# Edits to an antibody Fv directed at a plant U-box domain

The target is the U-box domain of Arabidopsis thaliana U-box domain-containing protein 33: IAPPYFICPIFQEVMQDPHVAADGFTYEAEAIRAWLDSEHDTSPMTNVKLSHTSLIANHALRSAIQEWLQHHL

Starting Fv, numbered sequentially along each chain: VH: QVQLVQSGAEVKKPGASVKVSCKAFGYTFLEYSMHWVRQAPGQGLEWVGWISALNGDTNYAQKFQGRVTMTRDTSISTAYMELSRLRSDDTAVYYCARLTQRKGVPTIWGQGTMVTVSS VL: DIQMTQSPSSVSASVGDRVTIACRASESVSKFLNWYQQRPGKAPQLLIYAASNLASGVPSRFSGSGSGTDFTLTINSLQPEDFATYYCQQGLLGRYTFGGGTKLEIK

Folding the sequences together gives this model.
């Protein structure tokens, strides 16, 4: 029922603070920061080098996840 | 308050199957994957796999591919692990666990379920 | 699956000693490495997450270090309650593997 994109590909848990990386994928902020802090400069999903390491909060997805959890608790 | 409660011990013959349940209390079941880890008597921990409570997706250790099936019932916050074609070296305590890497969220382990496989 | 090798398999030490346990991954697991303590007859308990961060309530005599393939758990000033088996566990991208364990015995 729930969309699979609510789940962080790194942590394999529902995201609380989703952020978009340069590869266009969304991750839990803590998880992707830990990945990048480990001197990785590649996508966790594709293993291709990222063009940058900046992250953008995915506010729409965060709202969608919270709304879905409220209706399914 | 937060706990995982597992079904009771099982004694099985080789070739049979076993299904262990794990009921979650005190946290939002849908937010976390449920992991299964086993430990044979006197041996180390061995990861079996996980199931997403949210969508039912699974990920199994290669050793258990084809023999393990994990399911969950979100209406009762319960995860299940079924292991088929049992053999004597499957004798172990089977734990369910909420294994999280998130800062500030503790790991939670069930009490363990002893599965004994003997002729 | 990534193989995790722990050494030593067992160690005997005295209260007050410094003990170091090593864990090596067959390929890089970044910092996605946890350490657990398991006392006899009990379920494991998280000690260290993300290679070096203490879990809540864990005494400061425990520390972890490493990244990539080589990791270390250190117990400074060993206490009687530290008698247990210790496991490393990698969790890279949703596939977990435990090390073989290190049994710490108090002399």
């Amino acid at each position: 029922i729930a969309p699979p994109y609510f789940i962080c590909p790194i942590f394999q848990e529902v995201m609380q603070d989703p952020h978009v990386a340069a590869d266009g994928f969304t991750y839990e902020a803590e998880a992707i920061r830990a990945w990048l802090d480990s001197e990785h400069d590649t996508s966790p999903m594709t293993n291709v080098k990222l063009s940058h390491t900046s992250l953008i909060a995915n506010h729409a997805l965060r709202s969608a996840i919270q709304e879905w959890l409220q209706h399914h608790l | 308050q937060v706990q995982l409660v597992q079904s009771g011990a099982e004694v099985k013959k080789p070739g049979a199957s076993v299904k262990v349940s794990c009921k979650a209390f005190g946290y939002t079941f849908l937010e976390y994957s449920m992991h299964w880890v086993r430990q044979a008597p006197g041996q180390g921990l061995e990861w079996v796999g996980w199931i997403s409570a949210l969508n039912g997706d699974t990920n199994y250790a290669q050793k258990f591919q084809g023999r393990v099936t994990m399911t969950r019932d979100t209406s009762i916050s319960t995860a299940y692990m079924e292991l088929s074609r049992l053999r004597s070296d499957d004798t172990a305590v089977y734990y369910c666990a909420r294994l999280t890497q998130r800062k500030g969220v503790p790991t939670i382990w069930g009490q363990g379920t002893m599965v004994t496989v003997s002729s | 699956d990534i193989q995790m090798t722990q050494s030593p398999s067992s160690v005997s030490a005295s209260v007050g000693d410094r003990v170091t346990i090593a864990c090596r991954a067959s390929e890089s697991v970044s910092k996605f490495l946890n350490w657990y303590q398991q006392r006899p007859g009990k379920a494991p308990q998280l000690l260290i997450y993300a290679a070096s961060n203490l879990a809540s309530g864990v005494p400061s005599r425990f520390s972890g270090s490493g990244s990539g393939t080589d990791f270390t758990l250190t117990i400074n000033s060993l206490q009687p309650e530290d008698f247990a088996t210790y496991y490393c566990q990698q969790g890279l991208l949703g596939r977990y593997t435990f090390g073989g364990g290190t049994k710490l015995e108090i002399k």

All structures and changes in binding described here are computed predictions, not measurements.

## Trial 1. Heavy-chain L30→I and light-chain S30→Y

Together, heavy-chain L30→I and light-chain S30→Y are expected to hurt binding, so the starting Fv remains the working design. The isoleucine keeps leucine's contact with target W68 but trades target H72 for L69. The tyrosine retains serine's hydrogen bond to target H40 and also packs against it. Heavy-chain E31 and L54 lose contact with target L69 and F6, respectively, but neither edit can be blamed alone.

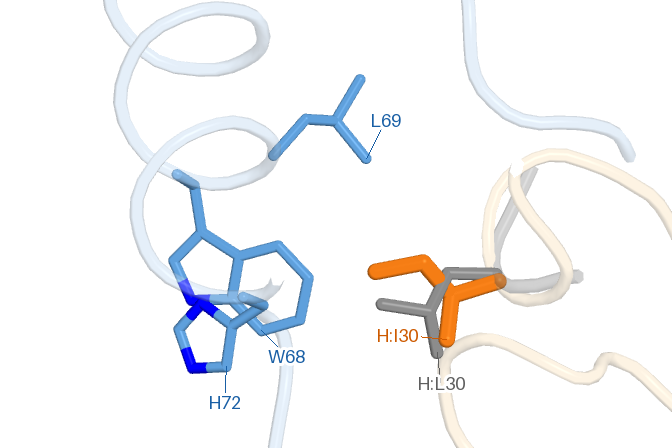
Heavy-chain L30→I near target W68, L69 and H72, with the old side chain gray, the new one orange and target residues blue. In every panel, a dashed line is a polar contact in that particular model; the text goes by what most predictions agree on, which may be fewer bonds.

## Trial 2. Light-chain L93→S

With light-chain L93→S, predicted binding is far weaker, and the edit is dropped. This CDR-L3 leucine rests against target I10 and W35, whereas serine cannot be placed reliably. The small polar side chain probably leaves a hydrophobic patch uncovered.

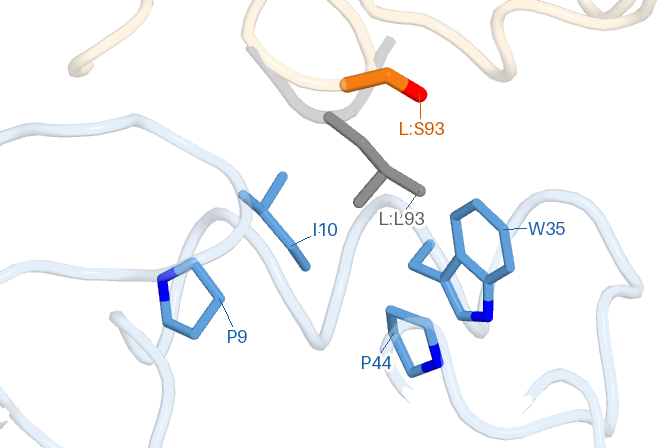
Light-chain L93→S with target P9, I10, W35 and P44.

## Trial 3. Heavy-chain E31→L

Heavy-chain E31→L is predicted to be advantageous and enters the working design. In CDR-H1, both residues make a backbone-to-backbone hydrogen bond with target V14 and touch target L69. Leucine also packs against V14, which suggests that these aliphatic target residues favor a nonpolar neighbor over a carboxylate.

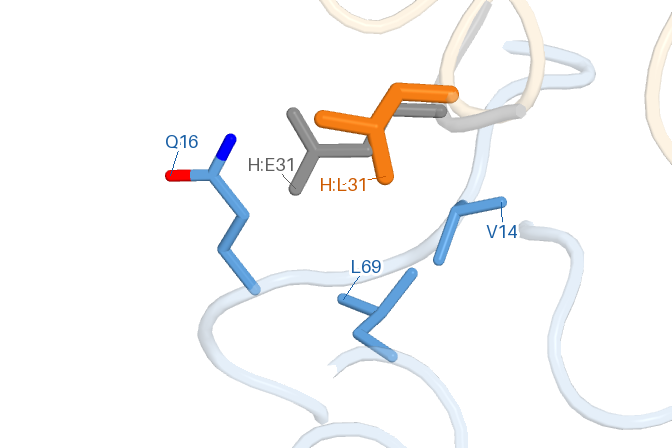
Heavy-chain E31→L beside target V14, Q16 and L69.

## Trial 4. Heavy-chain Y32→H and light-chain L92→N

Heavy-chain Y32→H with light-chain L92→N leaves predicted binding about the same, and neither is kept. Histidine replaces tyrosine's packing against target E13 with a hydrogen bond, while asparagine gives up most of leucine's contact with target W35. Heavy-chain T100 loses its hydrogen bond to target E13, and light-chain Y96 gains one to target Q12. The gains and losses may cancel.

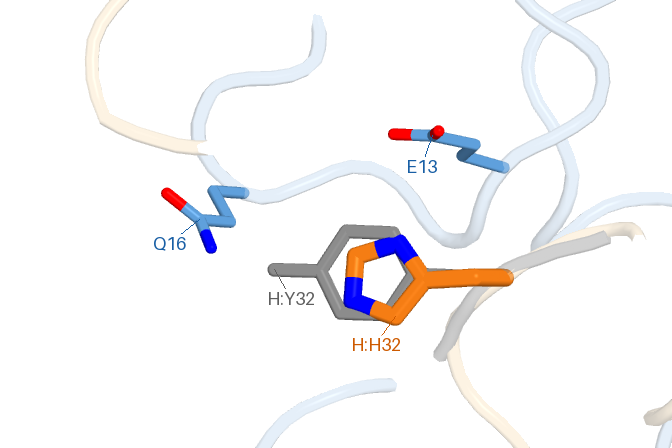
Heavy-chain Y32→H with target E13 and Q16.

## Trial 5. Heavy-chain Y32→F and light-chain S30→I

The variant carrying heavy-chain Y32→F and light-chain S30→I is predicted to bind better and becomes the working design. Phenylalanine lies against target E13 as tyrosine does. In CDR-L1, serine only grazes target A34, W35 and H40, whereas isoleucine packs against the latter two. Light-chain K31 also gains a salt bridge to target D37. Better coverage of the target's rings is a plausible cause, although this trial does not separate the edits.

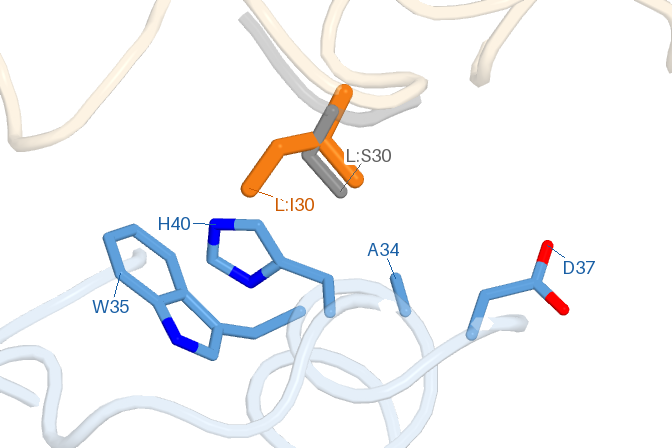
Light-chain S30→I near target A34, W35, D37 and H40.

## Trial 6. Light-chain I30→Y

Light-chain I30→Y is predicted to be damaging, so isoleucine stays. Tyrosine keeps the contacts with target W35 and H40 and reaches target S38. However, light-chain K31 exchanges its salt bridge to target D37 for a backbone hydrogen bond to S38. The larger ring may fit this site less well despite its added reach.

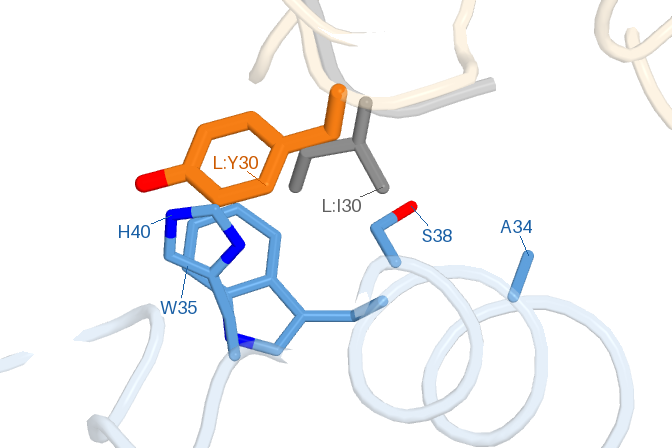
Light-chain I30→Y with target A34, W35, S38 and H40.

## Trial 7. Heavy-chain K103→P

Heavy-chain K103→P is expected to hurt and is not adopted. The lysine, in CDR-H3, hydrogen-bonds through its backbone to target E30. Proline packs against target F11 and E30 but loses that bond. Its lack of an amide hydrogen, or its restricted backbone geometry, could explain the cost.

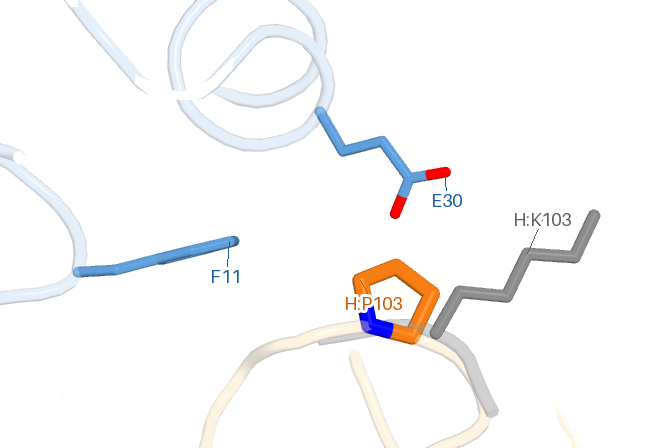
Heavy-chain K103→P beside target F11 and E30.

## Trial 8. Light-chain I30→S

The reversion light-chain I30→S weakens predicted binding and is discarded. Serine forms hydrogen bonds to target S38 and H40 in place of isoleucine's packing against W35 and H40, and light-chain K31 loses its salt bridge to target D37. Because heavy-chain F32 is still present, this trial isolates a benefit of isoleucine, probably from its nonpolar packing.

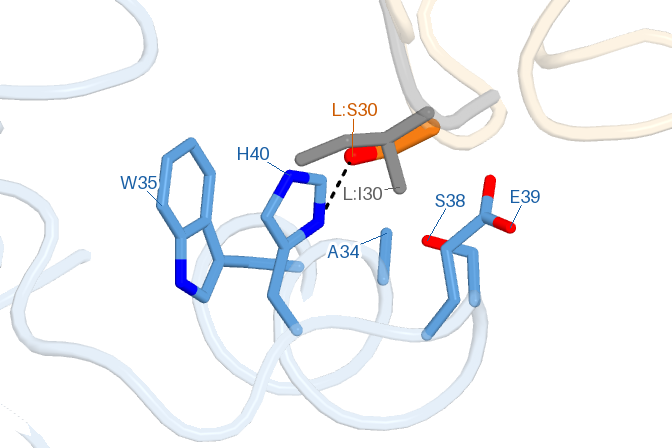
Light-chain I30→S near target W35, S38, E39 and H40.

## Trial 9. Heavy-chain Q101→M

Heavy-chain Q101→M is predicted to be tolerated without clear gain, so the working design keeps glutamine. Both side chains pack against target F11 from CDR-H3. Their similar length may matter more here than their different polarity.

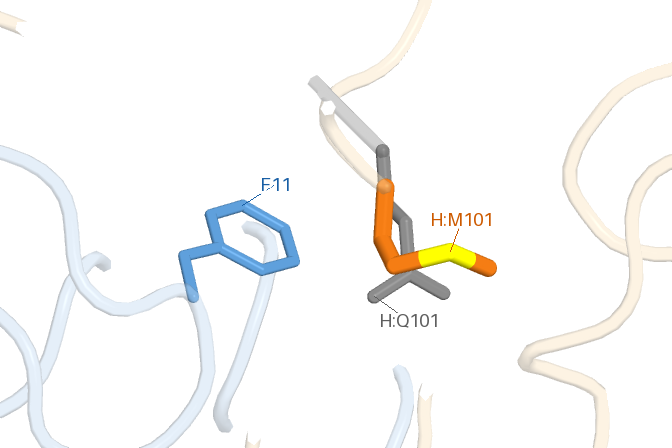
Heavy-chain Q101→M next to target F11.

## Trial 10. Heavy-chain T28→I and S52→I

With heavy-chain T28→I and S52→I, predicted binding is stronger, and both edits are carried forward. Heavy-chain position 28 contacts target L73 before and after. At position 52, in CDR-H2, serine scarcely reaches target I7, whereas isoleucine packs against both I7 and Q12. Filling this space may supply the gain, though neither edit is tested alone. The salt bridge from light-chain K31 to target D37 disappears, so it seems dispensable.

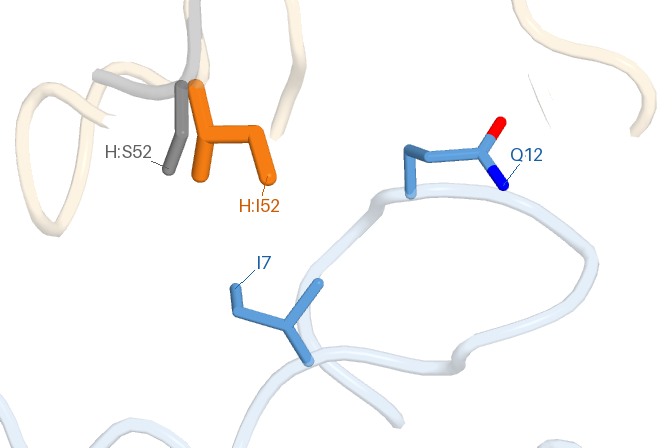
Heavy-chain S52→I with target I7 and Q12.

## Trial 11. Heavy-chain L31→E and I52→S

A design with the heavy-chain reversions L31→E and I52→S is predicted to bind worse and is set aside. Glutamate keeps the backbone bond to target V14 and adds a hydrogen bond to target Q16, but loses leucine's packing against V14. Serine gives up the packing against target I7 and Q12. The result fits a preference for aliphatic side chains without showing how the cost is shared.

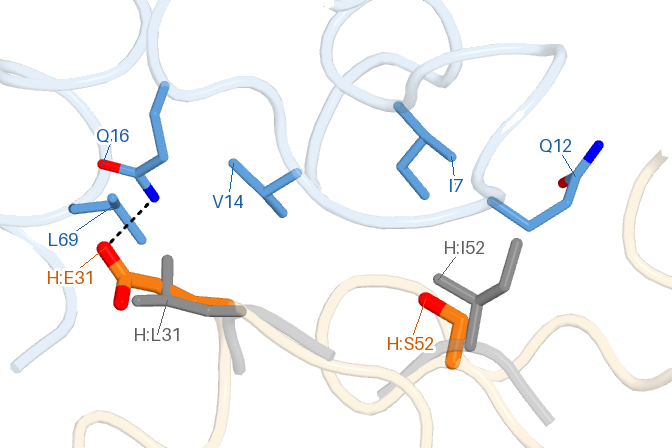
Heavy-chain L31→E and I52→S with target I7, Q12, V14, Q16 and L69.

## Trial 12. Heavy-chain W50→S and R102→F

Pairing heavy-chain W50→S with R102→F is predicted to be roughly neutral, and the working design is unchanged. Serine loses tryptophan's contact with target Q12. Arginine forms salt bridges with target E13 and E28 and a hydrogen bond to the target V14 backbone, whereas phenylalanine only packs against target F11, E13, Q16 and E28. Aromatic packing may compensate, but the contacts do not fully explain why these losses cost so little.

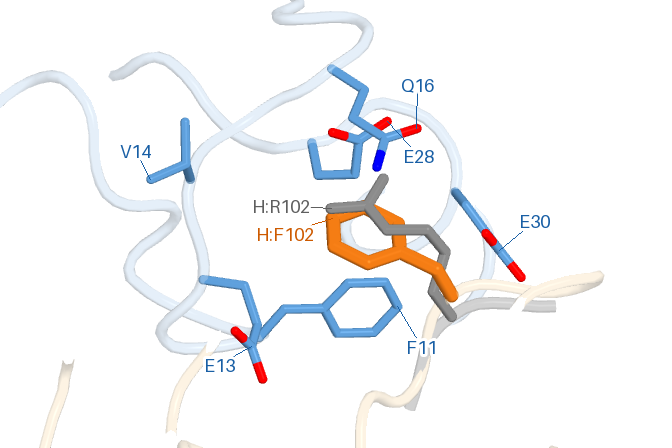
Heavy-chain R102→F among target F11, E13, V14, Q16 and E28.

## Trial 13. Heavy-chain L30→N and L31→W

Heavy-chain L30→N and L31→W are jointly predicted to be damaging, and both leucines remain. Asparagine loses the contact with target L73 and only brushes target V14, L69 and H72. Tryptophan extends its packing to target Q16, I65 and Q66 but lacks the backbone bond to V14. Heavy-chain S33 also loses its hydrogen bond to the target Q12 backbone, suggesting that the pair shifts CDR-H1.

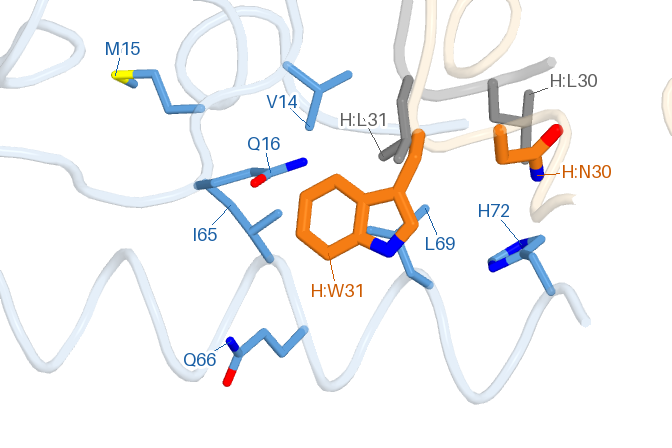
Heavy-chain L30→N and L31→W near target V14, Q16, I65, Q66, L69 and H72.

## Trial 14. Light-chain I30→S and L92→K

Combining light-chain I30→S with L92→K is expected to hurt, and neither edit is retained. Serine hydrogen-bonds to target E39 instead of packing against target W35 and H40. Lysine keeps leucine's contact with W35 and adds a salt bridge to E39. Since the serine edit is unfavorable alone in trial 8, it may account for the loss, and the effect of lysine is unresolved.

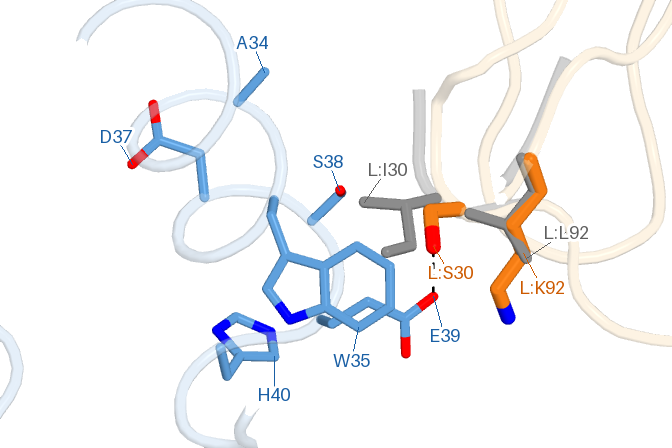
Light-chain I30→S and L92→K with target W35, S38, E39 and H40.

## Trial 15. Heavy-chain L31→N

After heavy-chain L31→N, predicted binding is weaker, so leucine is kept. Asparagine preserves the backbone bond and packing with target V14 but no longer packs against target L69. As with glutamate, the likely shortcoming is a polar side chain that covers only one of these two hydrophobic residues.

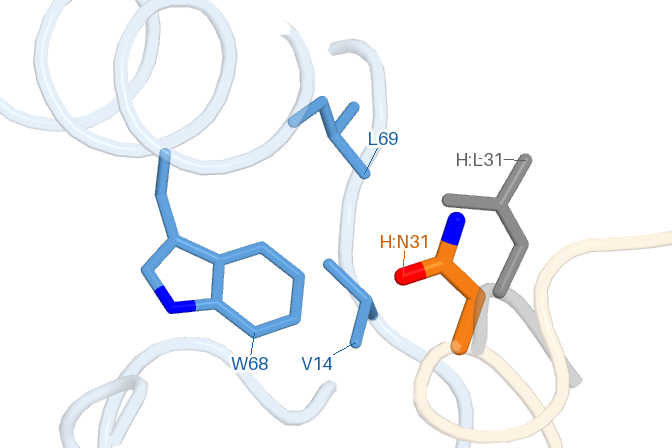
Heavy-chain L31→N beside target V14, W68 and L69.

## The final design and the target's preferences

The best design carries heavy-chain T28→I, E31→L, Y32→F and S52→I, together with light-chain S30→I. It is predicted to bind far better than the starting Fv, with moderate confidence in the modelled interface.

Final sequence: VH: QVQLVQSGAEVKKPGASVKVSCKAFGYIFLLFSMHWVRQAPGQGLEWVGWIIALNGDTNYAQKFQGRVTMTRDTSISTAYMELSRLRSDDTAVYYCARLTQRKGVPTIWGQGTMVTVSS VL: DIQMTQSPSSVSASVGDRVTIACRASESVIKFLNWYQQRPGKAPQLLIYAASNLASGVPSRFSGSGSGTDFTLTINSLQPEDFATYYCQQGLLGRYTFGGGTKLEIK

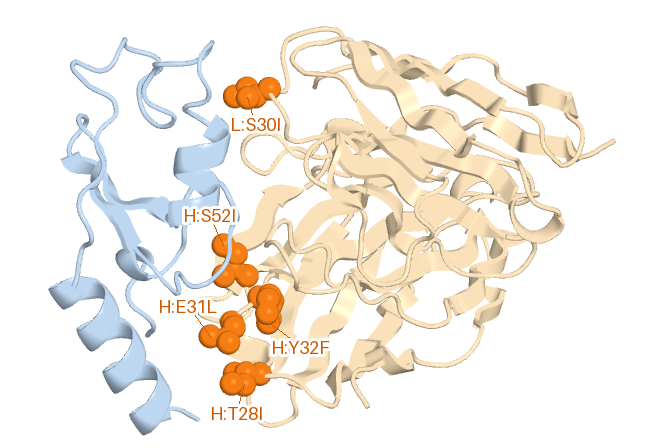
The whole final complex, with the target pale blue, the binder pale orange and side chains that differ from the start as orange spheres.

The predictions favor medium-sized aliphatic side chains over two target regions. Around target I10, W35 and H40, single edits support light-chain L93 and I30, with light-chain F32 and L92 packing alongside. Around target I7, V14, L69 and L73, heavy-chain L31 has the clearest support, while heavy-chain I28 and I52 are supported only as a pair. Heavy-chain L54 also packs broadly here but is untested.

The favored designs also keep the hydrogen bonds from the heavy-chain L31 and K103 backbones to target V14 and E30, respectively. Heavy-chain position 101 accepts methionine, and the salt bridges of heavy-chain R102 appear replaceable, at least in the pairing tried.

The predictions argue against serine at light-chain 93 or 30, tyrosine at light-chain 30, glutamate or asparagine at heavy-chain 31, and proline at heavy-chain 103. They also disfavor heavy-chain W31 paired with N30. Overall, they favor covering the target's nonpolar surfaces while leaving the backbone hydrogen bonds intact.